# Designing a minibinder against an EthD family reductase

This site on an EthD family reductase from Sphingomonadaceae mixes aromatic and aliphatic side chains with polar and charged ones, across β-strands and neighboring loops. A binder has to cover the greasy surface while offering partners to any polar groups it takes away from water. All structures and outcomes here came from prediction, not experiment, and real binding may differ.

Target sequence: MYAIVGMLKRPPEWSRAQFRSWWLEEHAEIAKKLPGLRRYTVHPPTDAFDAVSGKLEGEPSQDGLAFLWFDDKEAAEAAFASPQGEHDRVTFGRTGVSVIIFGTAESREMLG

Starting binder, 64 residues: SEVEEEFERLFIKLMQLMSEFDNAVKSGHPEATEEAKEAIKAQKDKIYEFAKKNGMPVNFIFNQ

Predicted complex (target, then binder):
Amino acid sequence: MYAIVGMLKRPPEWSRAQFRSWWLEEHAEIAKKLPGLRRYTVHPPTDAFDAVSGKLEGEPSQDGLAFLWFDDKEAAEAAFASPQGEHDRVTFGRTGVSVIIFGTAESREMLG
Amino acid sequence: SEVEEEFERLFIKLMQLMSEFDNAVKSGHPEATEEAKEAIKAQKDKIYEFAKKNGMPVNFIFNQ
């Protein structure tokens, strides 16, 4: 199994509601059509700890997590190289949404 | 699956801790800032060990 994990932050000109509308209604429709995608989950944040108040009332600094699951790394690479993957990249790139991408990678022994 | 769900929970916790760190920094709360930093490090270690234990790749690549 192989996961692409994206941690997203909205552009400053978007409200959280505008981001969630784009993310869950527009972007999700594009991403869910990626070939070979086995599981696709999205997790908008609700609360963060506020050190001043000592309560879970703080503002989230990130706007969501997305998990895209594939059979293996090669399947994920093929999906993003496909026409649907290009469409995903192009439409995403027209927004101001930033993303930190976490990918899993195979271990390699590098003794020379 | 249970493995996929747990992996997702571990990353959700990491996102929470990153928010706690950023909030602590904004509020000028140095003890809370250091605690959140250590918690983030510990959480990344948990994710790494979980991935290794379950036969997933052991390296995380940050592509931002």
């Amino acid at each position: 199994m192989y996961a692409i994990v994206g941690m997203l932050k909205r552009p400053p000109e978007w409200s959280r509601a505008q981001f969630r509308s784009w993310w869950l209604e527009e972007h999700a429709e594009i991403a869910k059509k990626l070939p070979g995608l086995r599981r696709y989950t999205v997790h908008p944040p609700t609360d963060a700890f506020d050190a001043v108040s000592g309560k879970l009332e703080g503002e989230p600094s990130q706007d969501g997590l997305a998990f895209l699951w594939f059979d293996d790394k090669e399947a994920a690479e093929a999906a993003f190289a496909s026409p649907q993957g290009e469409h995903d990249r192009v439409t995403f790139g027209r927004t101001g949404v930033s993303v930190i991408i976490f990918g899993t990678a195979e271990s390699r022994e590098m003794l020379g | 699956s249970e493995v996929e769900e747990e992996f997702e929970r571990l990353f959700i916790k990491l996102m929470q801790l990153m928010s706690e760190f950023d909030n602590a920094v904004k509020s000028g709360h140095p003890e809370a800032t250091e605690e959140a930093k250590e918690a983030i490090k510990a959480q990344k270690d948990k994710i790494y060990e979980f991935a290794k234990k379950n036969g997933m790749p052991v390296n995380f690549i940050f592509n931002q």

The starting binder laid its first helix across the site, with its C-terminal loop alongside a target strand. A script chose the mutations, all in the binder, and each variant was built on the best design so far.

## 1. E5Q + E8W + I61M

Set against the starting design, E5Q + E8W + I61M was predicted to bind far more weakly. The binder's E8 had formed a salt bridge with target R39 and hydrogen bonds with target T41 and W69, whereas E5 and I61 only grazed the target. Tryptophan is bulky and uncharged, which makes E8W the likeliest cause, but the variant could not be placed reliably enough to read new contacts.

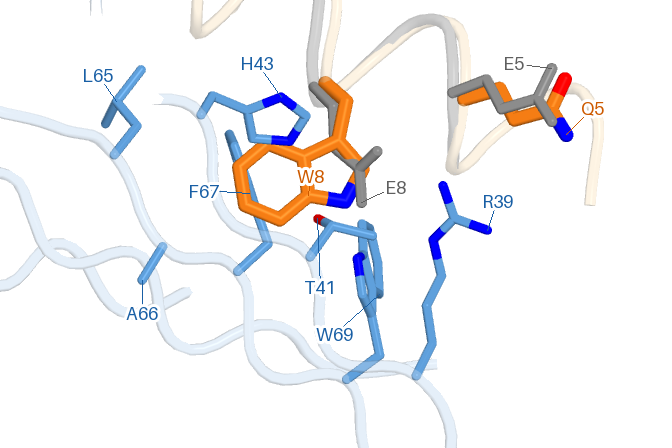
E8W and E5Q laid onto the earlier pose near target R39, T41 and W69, with old side chains gray, new ones orange and target residues blue. Throughout, dashed lines are the polar contacts of just the one model drawn; the text follows the consensus of the predictions, so the two can differ.

## 2. E8N + F11Y + D22S + I61Y

For E8N + F11Y + D22S + I61Y, the model expected binding to fall sharply. No dependable pose emerged. Asparagine is shorter than the binder's E8 and lacks its charge. The variant also added a hydroxyl to F11, which had sat against target V5, F67 and F102, and shortened D22, a hydrogen-bond partner of target S61. Any of these could have contributed.

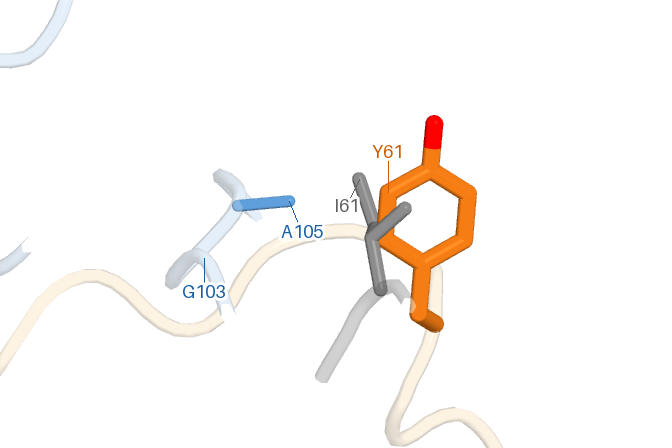
I61Y laid onto the earlier pose, with target G103 and A105.

## 3. N59K + Q64S

N59K + Q64S left the predicted hold on the target tighter than in the starting design. Both positions, in the binder's C-terminal loop, had made little or no contact. Now K59 formed a backbone hydrogen bond with target G103 and S64 with target V99, while binder I61 gained one with target I101. Binder F7 also reached target V5 and F67.

The loop appeared to pair with the target strand, so the gain may have owed more to backbone position than to either side chain. Both mutations were carried forward.

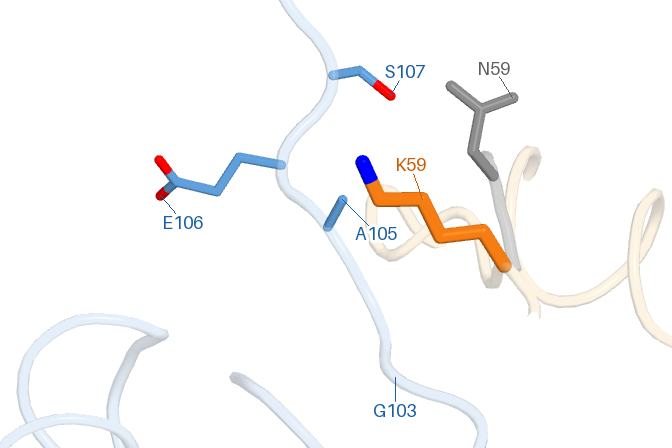
N59K with target G103, A105, E106 and S107.

## 4. D22E + M56D + P57T

Here D22E + M56D + P57T lowered predicted binding. The binder's M56 had rested against target M1, W69 and T104, a patch that probably suited a carboxylate poorly, and D56 made no lasting contact. The longer E22 lost the hydrogen bond to target S61. The pose shifted: binder T57 and K59 bonded to the backbone of target M1, and binder I61 lost its pairing with target I101.

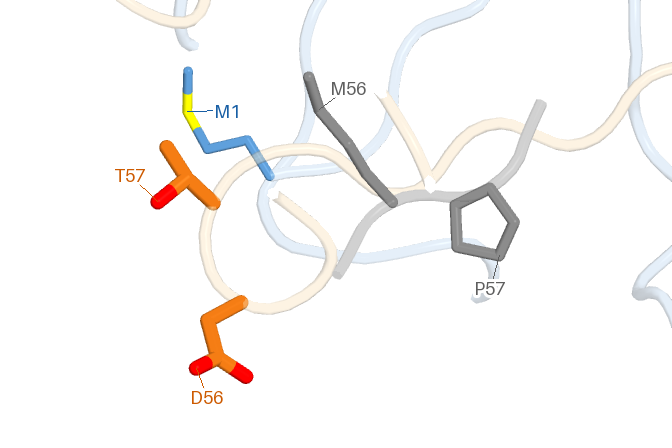
P57T and M56D near target M1, with the old binder laid onto the new pose.

## 5. V3I + E20F

The model's verdict on V3I + E20F was impaired binding. Binder position 3 brushed target M1 before and after. F20 kept the glutamate's contact with target F49 and added target A51, but binder F7 lost target V5 and binder I61 lost side-chain contact with target I101. A rigid ring at one end of the helix may have unsettled the fit elsewhere.

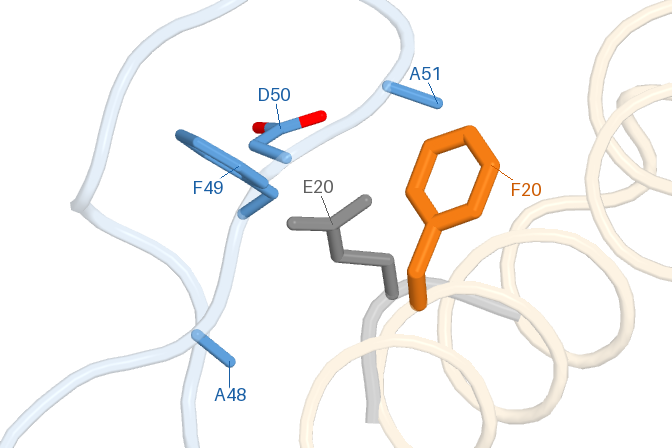
E20F with target A48, F49, D50 and A51.

## 6. E4M + E20M + I61P

Compared with the best design so far, E4M + E20M + I61P had superior predicted binding. The binder's M4 kept target R39 and W69 and added target M1, while M20 extended from target F49 to D50 and A51. Flexible, uncharged methionine can plausibly mold itself to such surfaces at both ends of the helix.

Binder P61, having no backbone NH, gave up the hydrogen bond to target I101 but still lay against target I101 and G103. Binder F7 gained target A3 and A105. No mutation could be credited alone, and all three were kept.

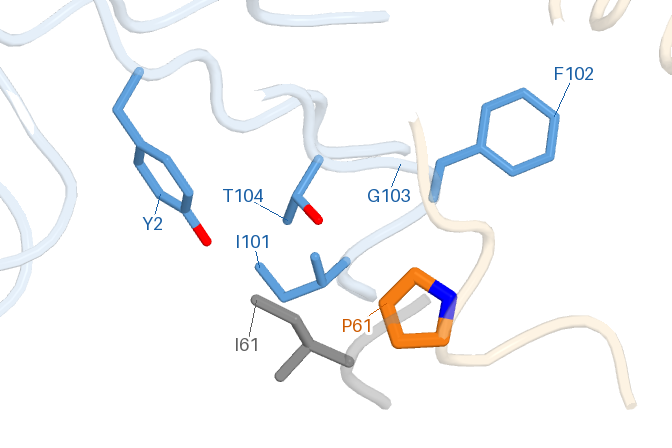
I61P with target Y2, I101, F102, G103 and T104.

## 7. E8L + S19V + V58H

Binding was expected to drop steeply with E8L + S19V + V58H. The model found no trustworthy placement. Leucine could not reproduce the polar bonds of binder E8, and valine lacked the hydroxyl with which binder S19 bonded to target S61. Binder V58 had touched target A105. Losing polar anchors at both ends of the helix was a plausible explanation.

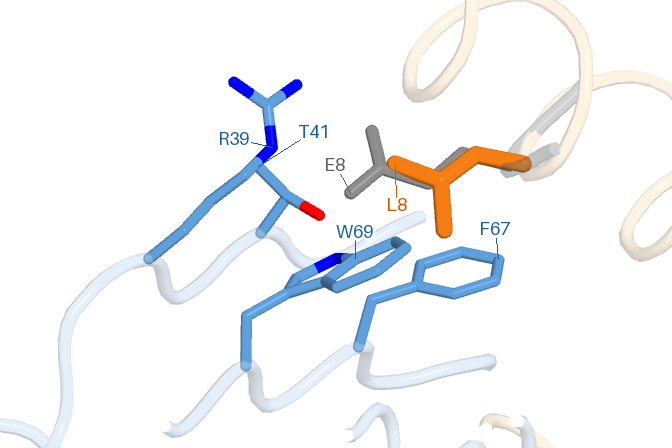
E8L laid onto the earlier pose, with target R39, T41, F67 and W69.

## 8. S1N + F7V + E8L + K13R

S1N + F7V + E8L + K13R left the modelled grip far looser. Again the pose was uncertain. Besides removing the carboxylate of binder E8, this variant shrank F7, whose ring had spanned target A3, V5, F67, W69 and A105. Binder S1, near target R39, and K13, against target F49, were more peripheral and probably mattered less.

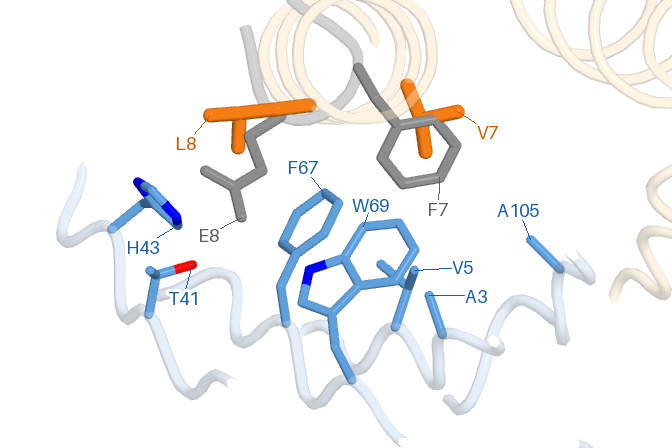
E8L and F7V with target A3, V5, T41, H43, F67, W69 and A105.

## 9. F7L + K59L

F7L + K59L greatly lowered predicted binding. Binder L7 retained target F67 and W69 but no longer reached A3, V5 or A105. At binder position 59, the backbone hydrogen bond moved from target T104 to G103, and the leucine touched target A105. Position 7 seemed to need the reach of a ring as well as hydrophobicity, although the loop change may have shared the blame.

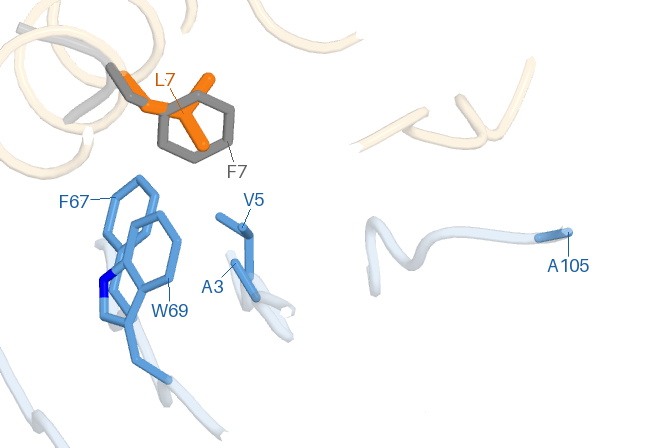
F7L with target A3, V5, F67, W69 and A105.

## 10. M15Q + F60M + F62Y

The prediction for M15Q + F60M + F62Y was impaired binding. The binder's M15 had nestled among target M7, P45, Q62 and L65. Q15 gained a hydrogen bond to the backbone of target G64 but lost P45 and L65, apparently a poor trade in a largely nonpolar recess. In the binder's loop, M60 remained marginal and Y62 moved from target I100 to F102 and G103. Binder F7 also lost target A3, V5 and A105.

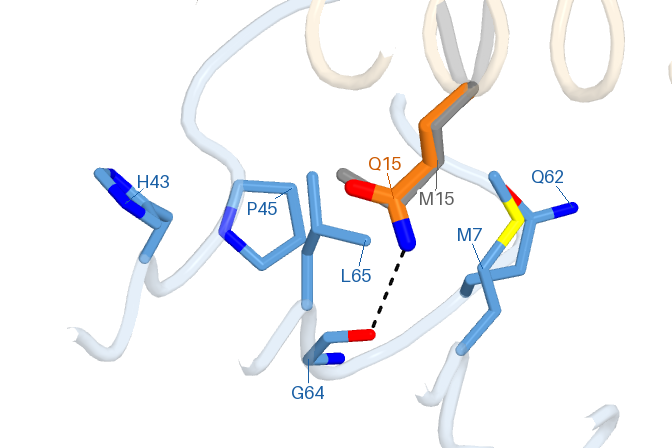
M15Q with target M7, H43, P45, Q62, G64 and L65.

## 11. E8T + F11I + Q16I + S19T

The E8T + F11I + Q16I + S19T variant was computed to be far inferior to the best design so far. It yielded no credible pose. Threonine at binder position 8 could not form the salt bridge with target R39, and I11 lacked the ring that met target F67 and F102. Binder Q16 and S19 had faced target F49 and S61, respectively. All four replacements were β-branched, which may also have destabilized the helix.

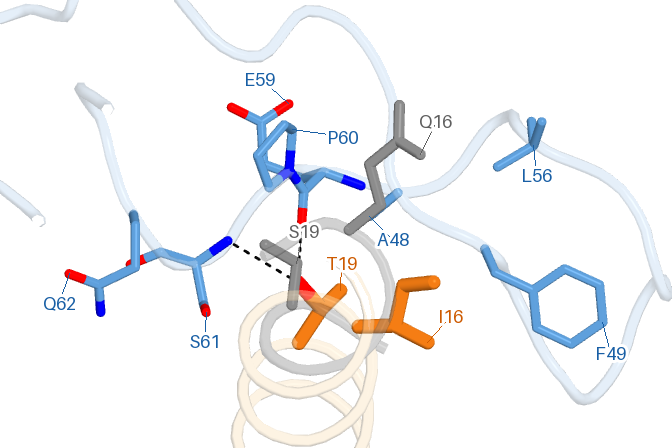
S19T and Q16I with target residues including F49, L56, P60 and S61.

## 12. I12M + I40V + A51G

For I12M + I40V + A51G, the model expected binding to fall. Binder I12 had touched target H43 and F67, but M12 kept only H43, and binder F7 lost target A3, V5 and F67. The other two mutations lay in the binder's second helix, without stable target contacts. Their smaller side chains, especially glycine, could have loosened the binder's own fold.

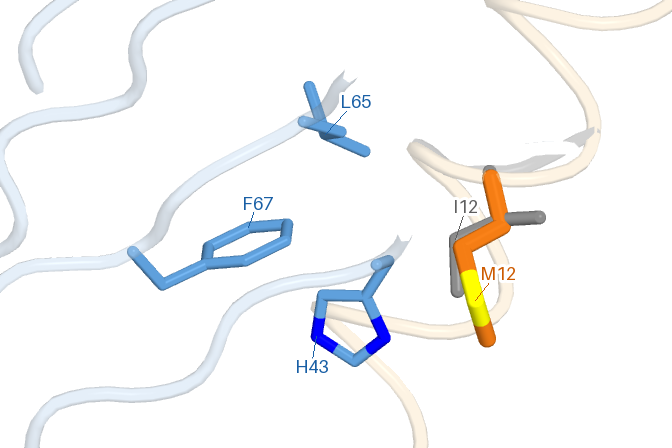
I12M with target H43, L65 and F67.

## 13. F11Y + M20S

F11Y + M20S left the predicted hold much weaker. Binder Y11 still met target V5, F67 and F102 but lost G103, and it brought a hydroxyl into nonpolar surroundings with no hydrogen bond to the target in return. Binder S20 lost the methionine's contacts with target F49, D50 and A51. Either change could have been costly.

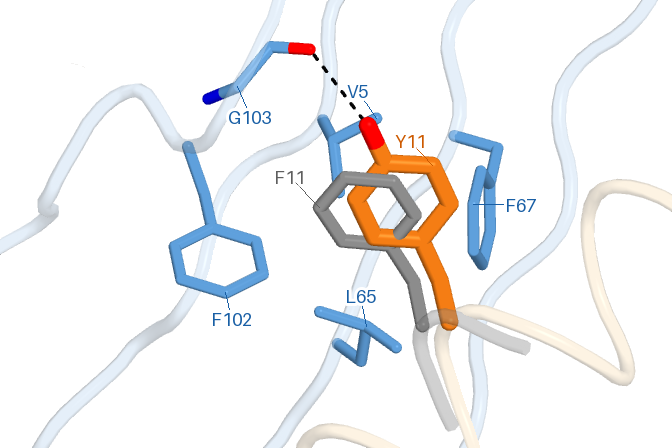
F11Y with target V5, L65, F67, F102 and G103.

## 14. M4L + L17R + N23V + F62E

Here M4L + L17R + N23V + F62E sharply reduced modelled binding. Binder L4 kept only target W69, losing M1 and R39. The charged R17 and E62 abandoned the contacts their nonpolar predecessors had made with target F49 and I100, respectively. Binder V23 could not replace the asparagine's hydrogen bond to the backbone of target E59. The penalty may have been cumulative.

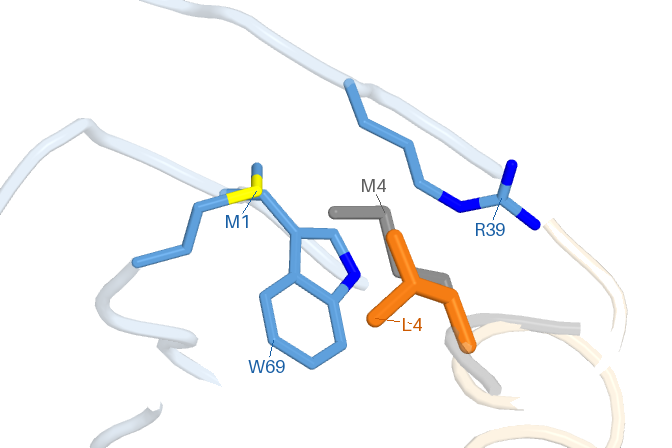
M4L with target M1, R39 and W69.

## 15. F11H + N23Q

The model returned severely impaired binding for F11H + N23Q. Binder Q23 preserved the hydrogen bond to the backbone of target E59 and added contact with target G58. Binder H11 kept target V5 and F67 but lost F102 and G103. This pointed to position 11, where a smaller, more polar ring probably suited the hydrophobic surface poorly.

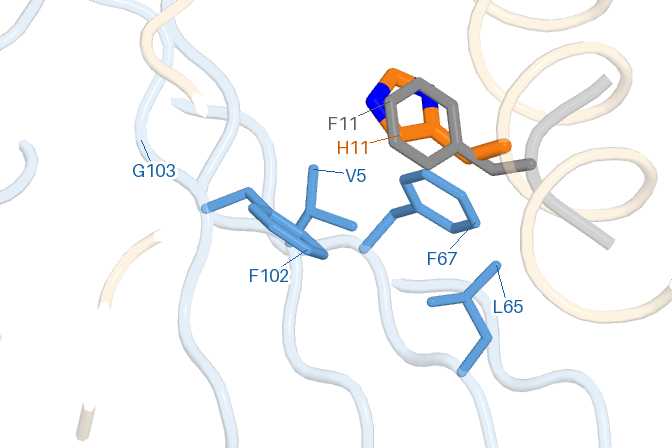
F11H with target V5, L65, F67, F102 and G103.

## 16. E35M + K52R + N63D + S64Q

Against the best design so far, E35M + K52R + N63D + S64Q showed superior predicted binding. Binder position 35 only skimmed target A51 before and after, and the other three had no persistent target contact, S64 having already lost its earlier backbone bond. Binder F62 gained target F102, but the contacts did little to explain the result. All four were carried forward, restoring the original glutamine at position 64.

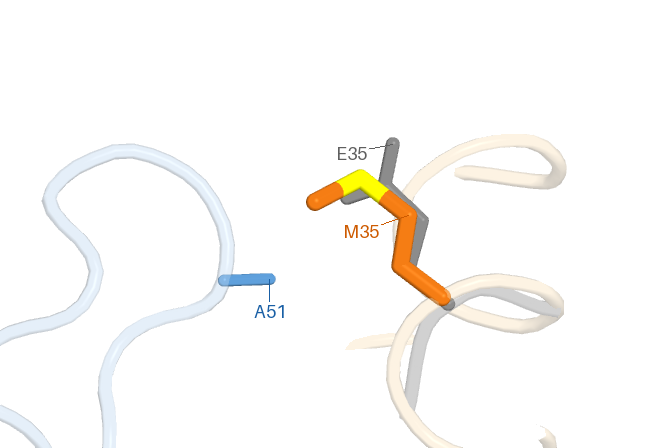
E35M with target A51.

## 17. M4W + L17F + N23K

With M4W + L17F + N23K, binding was expected to decline. Binder W4 still met target M1, R39 and W69, and F17 still met target F49, so the larger rings found no new partners. Binder K23 lost the hydrogen bond to the backbone of target E59, the most visible candidate for the decline.

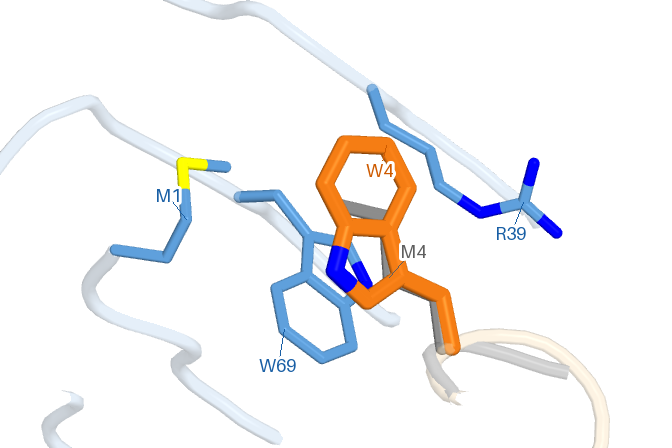
M4W with target M1, R39 and W69.

## 18. S27A + K37F

S27A + K37F left the predicted hold about as it was. Neither position, one in each binder helix, made lasting contact with the target before or after. The mutations were not kept.

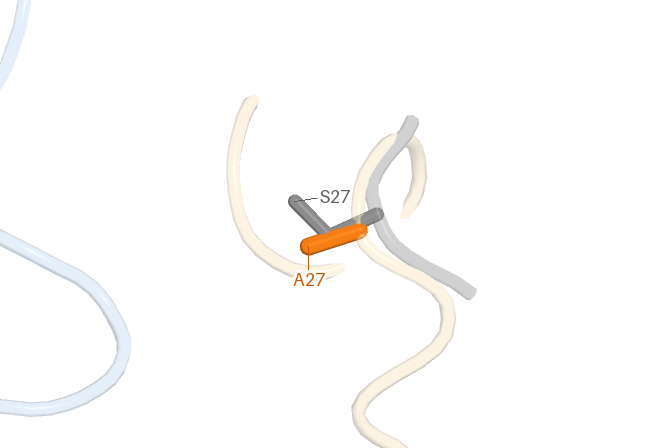
S27A, with no target residue close enough to be drawn.

## The final design

Variant 16 was the best overall, with a confidently modelled interface and far stronger predicted binding than the start. Its net changes were E4M + E20M + E35M + K52R + N59K + I61P + N63D.

Final binder: SEVMEEFERLFIKLMQLMSMFDNAVKSGHPEATEMAKEAIKAQKDKIYEFARKNGMPVKFPFDQ

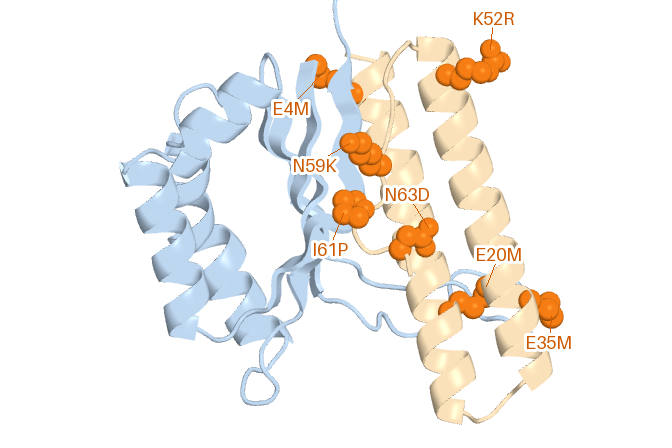
The final complex, with the target pale blue, the binder pale orange and side chains that differ from the start as orange spheres.

## What the target wants

The predictions favored a hydrophobic helix face with polar anchors. At its center, binder F7 and F11 covered the target surface around V5, F67, W69 and F102, supported by binder I12 and M15. Variants with smaller or more polar side chains at 7 or 11 all fared much worse. Binder E8 tied together target R39, T41 and W69, and every variant that replaced it lost a reliable pose, although it was never mutated alone.

Toward the ends of the helix, the model favored methionine at binder positions 4 and 20, and variants with aromatic rings or shorter side chains there did worse. It also favored retaining binder S19, D22 and N23 for hydrogen bonds to target S61 and E59, and a binder loop whose backbone paired with target T104 and E106.

The changes to avoid, by these predictions, were removing the carboxylate at binder position 8, shrinking the central rings or making them polar, and putting charges at the nonpolar binder positions 17, 56 and 62. Every variant combined mutations, so these preferences remain inferences.